Nanobody variants against a plasmid stabilization protein

The starting design was a 125-residue nanobody whose three CDR loops lay across a helix and neighbouring loops of a plasmid stabilization protein from Gammaproteobacteria. All structures and binding effects here were computed, and only experiments could confirm them. Residues are numbered sequentially along each chain, not by an antibody scheme.

Target sequence: MLPILFHPATSEEVRTSFDWYQEQFDGLGRDFIQELDEAVHSIQSLPDTWPKMGKFHRRFVLSRFPYSVIYKVLNDETIFVVAIMHNHRQPGYWYDRN

Starting design: QVQLVESGGGSVQAGGSLRLSCAASGTTFGIIIYGWFRQAPGKEREGVAALFTLSGFTYYADSVKGRFTVSLDNAKNTVYLQMNSLKPEDTALYYCAAIEIISRSSIRLEYEKYWGQGTQVTVSA

The nanobody's I33 in CDR1 and I99 and Y111 in CDR3 gathered around target W20, while its F37 and A50 met target F25. In CDR2, F52, S55, F57 and Y59 covered a patch including target L28, D31, R64 and F65. CDR3 also reached target H86, H88 and R89, and its K113 hydrogen-bonded to target Q24. Each variant mutated the working design, the best nanobody up to that point.

Variant 1 was R104→V + I107→S, in CDR3. R104 had no steady contact, and the backbone of I107 hydrogen-bonded to target R89. Predicted affinity was about the same, so the starting design stayed. V104 rested against target H88, and S107 kept the bond, presumably because a backbone interaction does not require the isoleucine side chain.

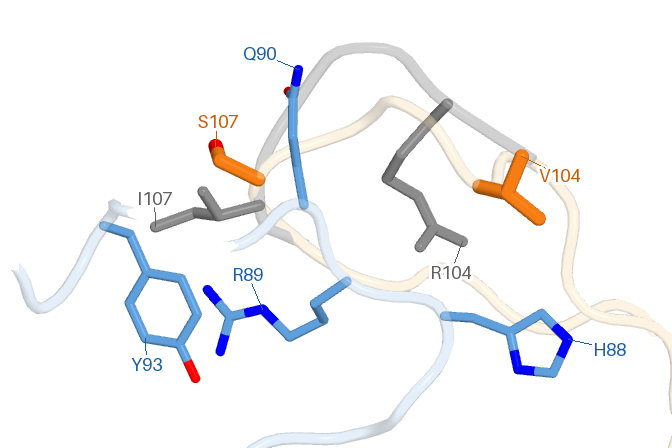
I107→S + R104→V near target H88, R89 and Y93, with old side chains in gray, new ones in orange and target residues in blue. Here and below, any dashes link polar atoms that lie close in one sampled model; the text counts only contacts that most of the models share.

Variant 2 was S55→Q + I107→Y + L109→N. S55 had hydrogen-bonded to the backbone of target R64, I107 had bonded to target R89, and L109 had touched target H86 and R89. The modelled interaction got much weaker. Q55 lay along target R64, F65 and P66 without the bond, while Y107 and N109 kept the old partners and Y107 added target Y93. Glutamine may have been too long for the serine's niche, though its effect was not isolated.

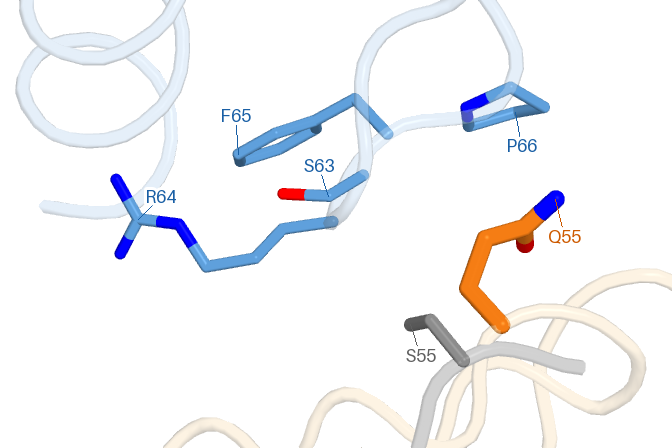
S55→Q beside target S63, R64, F65 and P66.

Variant 3 combined L54→E + F57→Y + R104→V. Only F57 had steady partners, target D31, R64 and F65. The variant came out ahead in the prediction and became the working design. Y57 kept those contacts and added a hydrogen bond to target D31, E54 hydrogen-bonded to target H88, and V104 grazed the same histidine. Giving polar target side chains polar partners probably helped, but no one mutation could be credited.

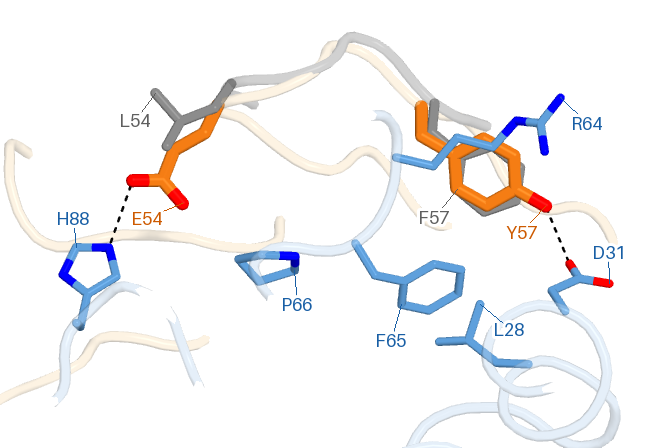
F57→Y + L54→E with target D31, R64, F65 and H88.

Variant 4 was F52→L + V104→P. F52 had sat among target Y21, L28, F65 and P66, and V104 had only brushed target H88. The prediction hardly changed, and neither mutation was kept. L52 retained target L28 and F65, and P104 met target H88 and R89. Nearby, I107 traded its backbone bond for contact with target E12, E13 and T16. Gains and losses may have cancelled.

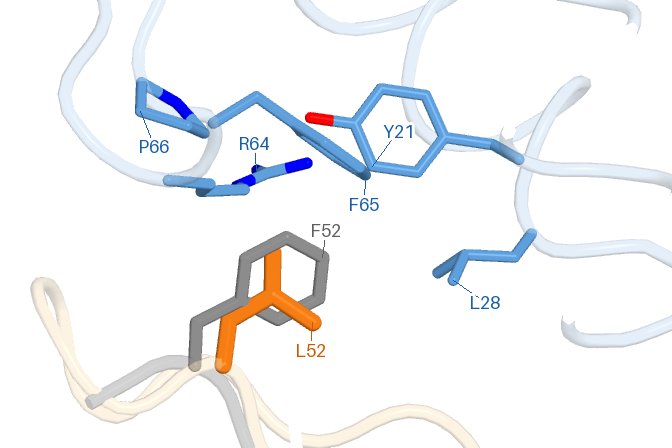
F52→L among target Y21, L28, F65 and P66.

Variant 5 was S55→I + Y57→F + Y111→I. S55 and Y57 had hydrogen-bonded to target R64 and D31, respectively, and Y111 had leaned on target W20. Predicted affinity was far lower. The nanobody could not be placed reliably, so there were no new contacts to interpret. Removing both CDR2 hydroxyls along with a ring beside the tryptophan was a plausible cause.

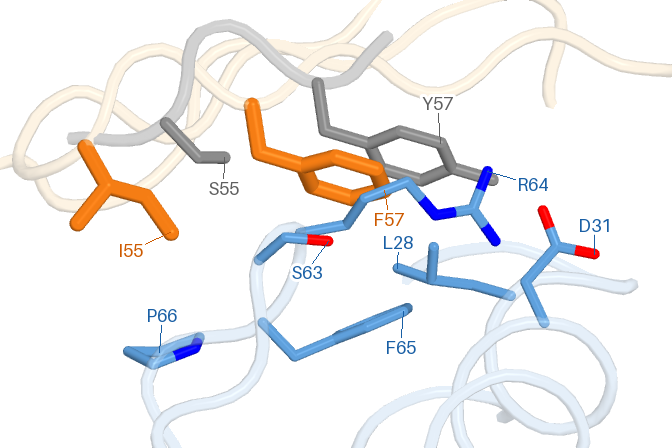
Y57→F + S55→I with target D31, S63, R64 and F65.

Variant 6 carried Y57→E + Y111→W + K113→R. Y57 had bonded to target D31, Y111 had touched target W20, and K113 had bonded to target Q24. It came out far behind in the prediction, with no trustworthy bound arrangement. Glutamate would put a negative charge near target D31 and remove a ring from target F65, but that explanation remained conjecture.

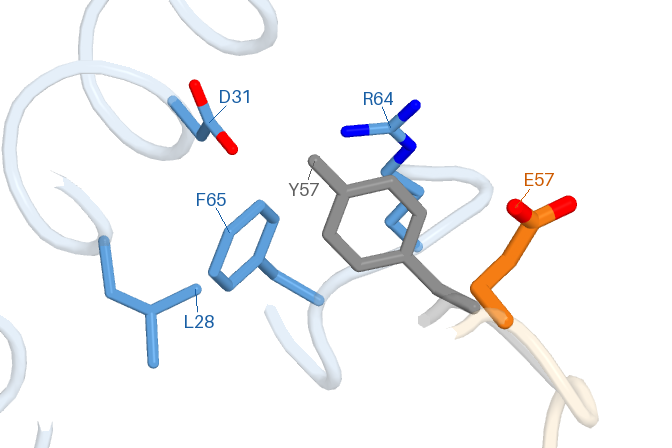
Y57→E with target L28, D31, R64 and F65.

Variant 7 was F52→I + Y59→W, both in CDR2. F52 had contacted target Y21, L28, F65 and P66. Y59 had covered target F25, G27 and L28 and hydrogen-bonded to the backbone of target D26. Predicted affinity was higher, and this became the working design. I52 touched only target F65, while W59 spread from target F25 to L28 without the bond. In CDR1, I32 gained target W20, and I33 gained target Y21 and F25. A smaller side chain paired with a broader ring may have let the nanobody settle closer to the helix.

CDR3 also sat differently. V104 now met target H86, H88 and R89, S105 took over the backbone bond to target R89, and I107, R108 and L109 lined the target helix.

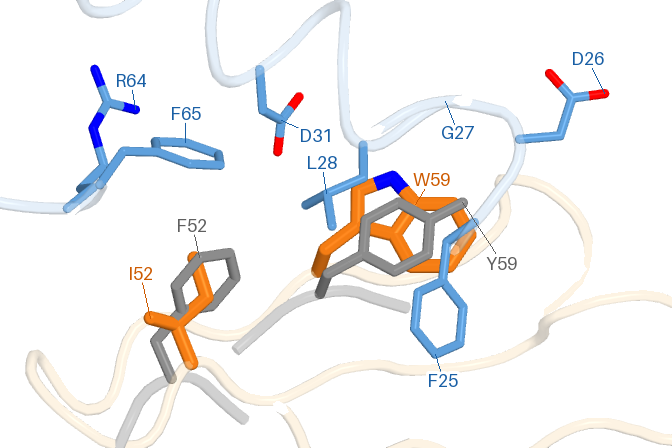
Y59→W + F52→I with target F25, D26, G27, L28 and F65.

Variant 8 was E54→I + S105→Y + I107→R. E54 had bonded to target H88 and S105 to target R89, while I107 had rested on target E12, E13 and T16. It was expected to be a weaker binder. I54 had no steady partner, Y105 grazed target Q90, and R107 left the helix to make a backbone bond to target R89. CDR1 contacts thinned too, suggesting a shift in the overall seating.

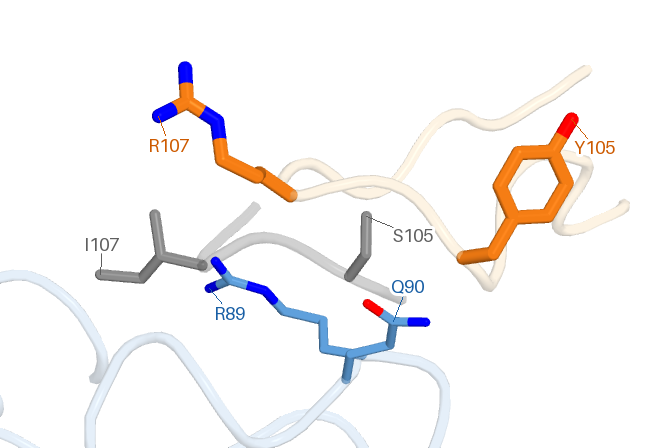
I107→R + S105→Y near target R89 and Q90, with the old binder overlaid on the new pose.

Variant 9 was I33→M + Y111→H. I33 had touched target W20, Y21 and F25, and Y111 target W20 and Q24. It was level by the score and was not adopted. M33 additionally reached target L28. H111 stayed against target W20 and hydrogen-bonded to it, while L109 lost its own bond to that residue. A flexible hydrophobe and a smaller ring seemed adequate substitutes.

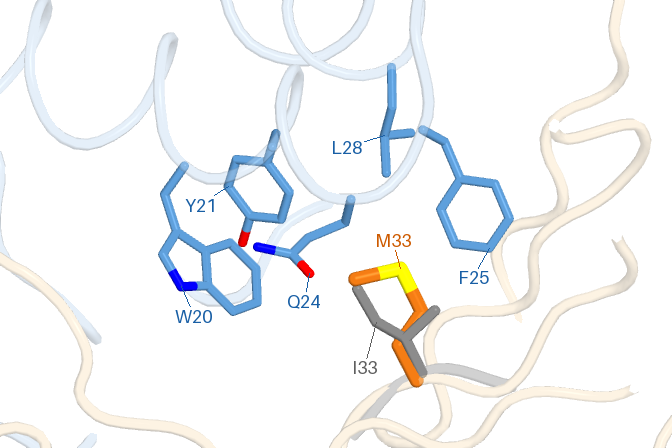
I33→M among target W20, Y21, F25 and L28.

Variant 10 paired L109→V + Y111→L. L109 had touched target W20 and H86, with a backbone hydrogen bond to the tryptophan, and Y111 had met target W20 and Q24. The modelled interaction became far weaker. V109 contacted target R89 instead, L111 kept only target W20, and CDR1 lost some helix contact. Although still hydrophobic, the smaller pair probably enclosed the tryptophan less well.

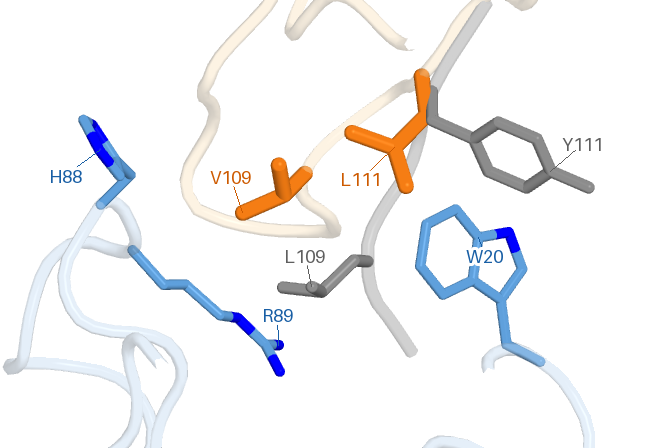
L109→V + Y111→L near target W20, H88 and R89, with the old binder overlaid on the new pose.

Variant 11 was V104→N + I107→F + L109→Q. V104 had contacted target H86, H88 and R89, I107 the target helix, and L109 target W20 and H86. It was inferior by the score. N104 made no steady contact, F107 exchanged the helix for a backbone bond to target R89, and Q109 retained only target H86. The polar amides may have held the loop against the target's rings less well than aliphatic side chains.

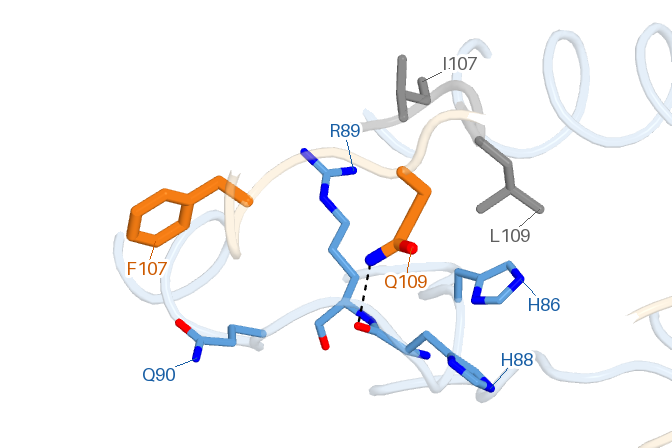
L109→Q + I107→F near target H86, H88 and R89, with the old binder superimposed on the new pose.

Variant 12 was S55→D + W59→Y + L109→F. S55 had bonded to the backbone of target R64, W59 had covered target F25 to L28, and L109 had bonded to target W20. Predicted affinity was much lower. Y59 regained its bond to target D26, whereas D55 and F109 touched more of the target but lost their hydrogen bonds. Aspartate's side chain cannot normally donate to a backbone carbonyl, so an unsatisfied charge may have contributed.

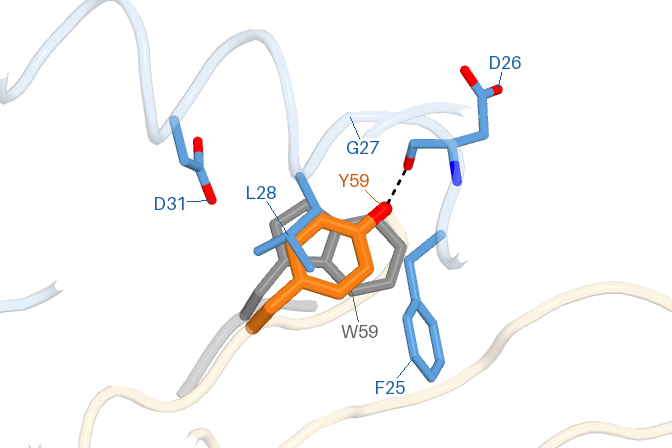
W59→Y over target F25, D26, G27 and L28.

Variant 13 combined G35→S + I52→F + I99→W. G35 had scarcely reached target F25, I52 had touched target F65, and I99 target W20 and Q24. It fell far behind in the prediction. S35 and W99 both met target F25, W99 hydrogen-bonded to target Q24, and F52 recovered its earlier partners. However, the nanobody's I32, I33 and W59 each lost contact, so the added bulk may have propped the surfaces apart.

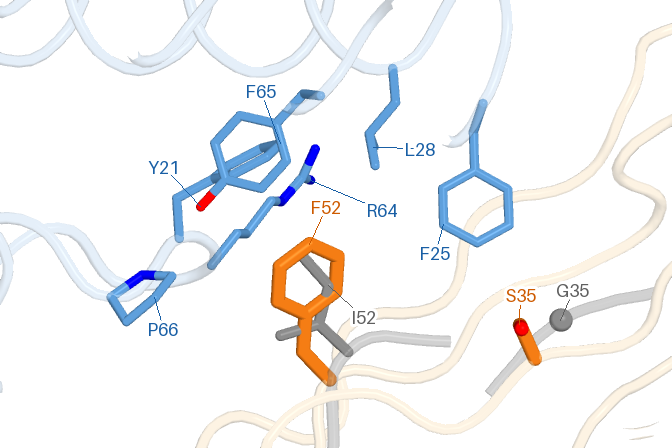
I52→F + G35→S with target Y21, F25, L28 and F65.

Variant 14 was S105→R + Y111→L. The S105 backbone had bonded to target R89, and Y111 had lain against target W20 and Q24. The modelled interaction got weaker. R105 preserved the bond, but L111 did not reach target Q24, and I33 slipped off target Y21. A flat ring probably suited the tryptophan better than leucine, although the arginine could also have carried a cost.

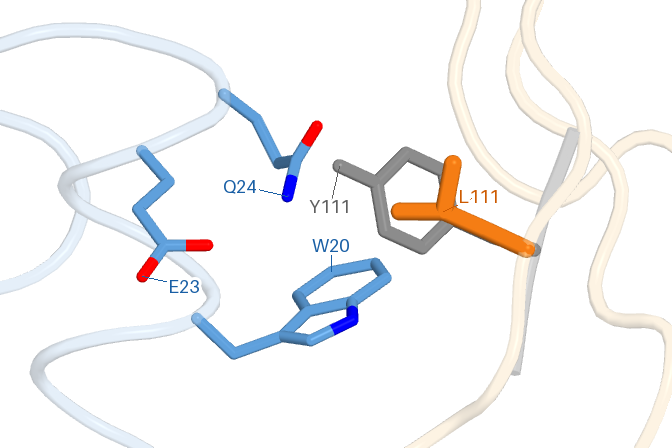
Y111→L beside target W20, E23 and Q24.

Variant 15 was W59→Y + S105→T + R108→G. W59 had spanned target F25 to L28, and S105 had bonded to target R89. R108 had lain across target T16 and W20, forming a salt bridge with target E23. Predicted affinity was lower. Y59 bonded to the backbone of target D26, T105 only skimmed target R89, and G108 had no steady partner. CDR1 also lost contact with target W20, Y21 and F25, so poorer cover of these rings was a possible reason.

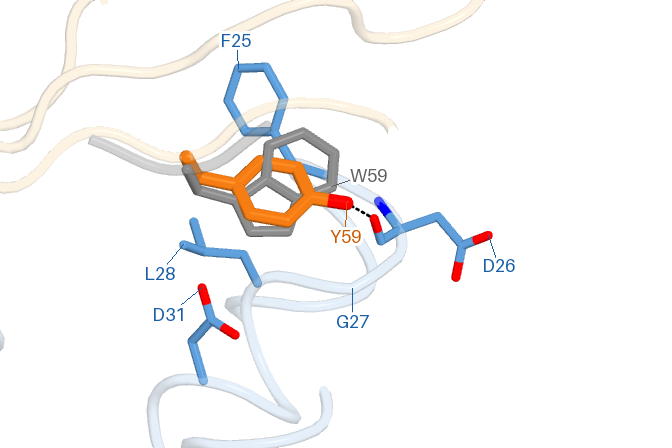
W59→Y alongside target F25, D26, L28 and D31.

Variant 16 carried S55→N + Y57→R + S105→D. The old residues had hydrogen-bonded to target R64, D31 and R89, respectively. It was expected to be a much weaker binder. N55 bonded to the backbone of target S63 and R64, but R57 kept only target R64, and D105 scarcely met target R89. Replacing the tyrosine with a positive charge beside a target arginine was a likely contributor.

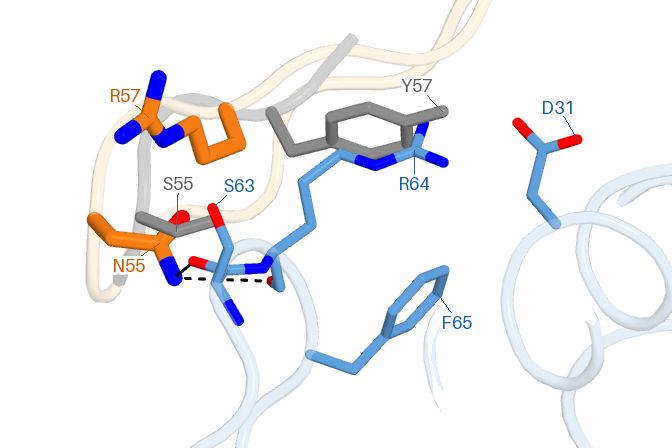
Y57→R + S55→N with target D31, S63, R64 and F65.

Variant 17 was I107→N + R108→D. I107 had touched target E12, E13 and T16, and R108 target T16, W20 and E23. Predicted affinity was essentially unchanged, and the working design stayed. D108 kept only target T16, while N107 hydrogen-bonded to target S17 and to the backbone of target E13 and I84. These bonds may have offset the lost salt bridge.

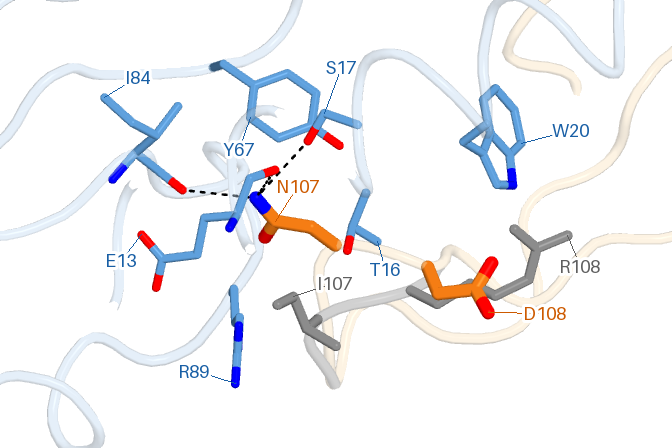
I107→N + R108→D with target E13, T16, S17, W20 and I84.

Variant 18 was E54→L + R108→I. E54 had hydrogen-bonded to target H88, and R108 had paired with target E23. It came out behind in the prediction. L54 merely brushed target H88, as I108 did target T16, and the nanobody's S105 and L109 lost their backbone bonds. Polar interactions had apparently been removed with too little in return.

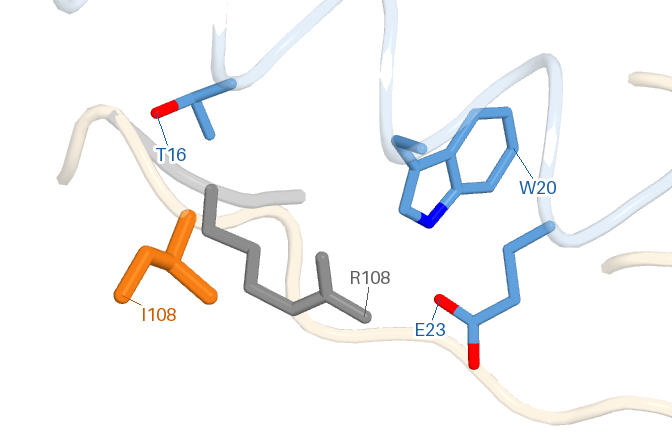
R108→I beside target T16, W20 and E23.

Variant 19 was I107→Y + L109→R. I107 had rested on target E12, E13 and T16, and L109 on target W20 and H86. The pair was inferior by the score. Y107 touched only target E12. R109 stayed against target W20 and hydrogen-bonded to target Y67, but lost the backbone bond to the tryptophan. S106 gained bonds while V104, S105 and R108 lost contacts, suggesting a less favorable arrangement of CDR3.

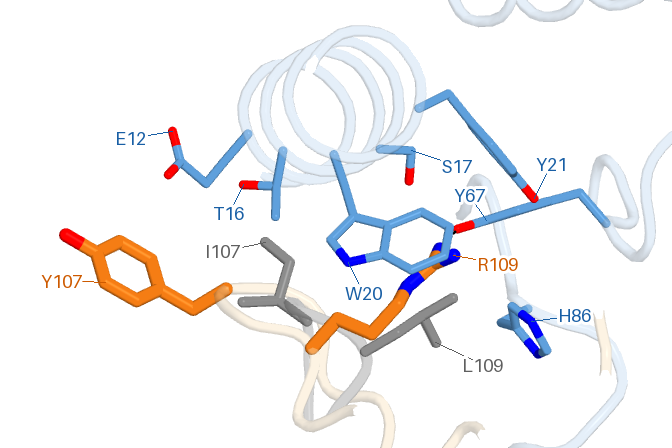
L109→R + I107→Y with target E12, W20, Y67 and H86.

The best design overall was variant 7, carrying F52→I + L54→E + F57→Y + Y59→W + R104→V relative to the start. Its predicted affinity was far higher than that of the starting design, and its interface was modelled with confidence.

Final design: QVQLVESGGGSVQAGGSLRLSCAASGTTFGIIIYGWFRQAPGKEREGVAALITESGYTWYADSVKGRFTVSLDNAKNTVYLQMNSLKPEDTALYYCAAIEIISVSSIRLEYEKYWGQGTQVTVSA

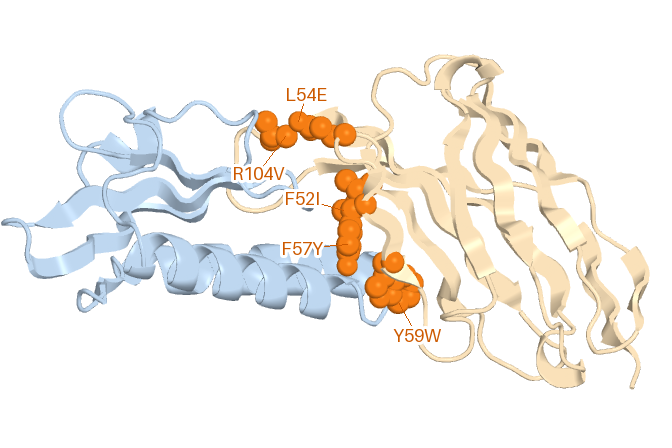
The final complex, with the target in pale blue, the nanobody in pale orange and side chains that differ from the start as orange spheres.

The predictions favored a binder that enclosed target W20, Y21 and F25 with well-fitted hydrophobic side chains. These were isoleucines at binder positions 32, 33 and 99, phenylalanine at 37, leucine at 109 and a ring at 111, with methionine at 33 and histidine at 111 tolerated together. In CDR2, they favored isoleucine at 52 paired with tryptophan at 59, glutamate at 54 facing target H88, serine at 55 against the backbone of target R64, and tyrosine at 57 reaching target D31. Along the target helix, binder positions 107 and 108 could be either isoleucine with a salt-bridging arginine or a hydrogen-bonding asparagine with aspartate.

The predictions disfavored adding bulk at binder positions 35, 52 and 99 together, putting a charge at 57, replacing S55 or L109, making 111 aliphatic, and removing polar bonds without compensation. Since mutations always came in groups, these preferences were firmer for the combinations than for any single residue.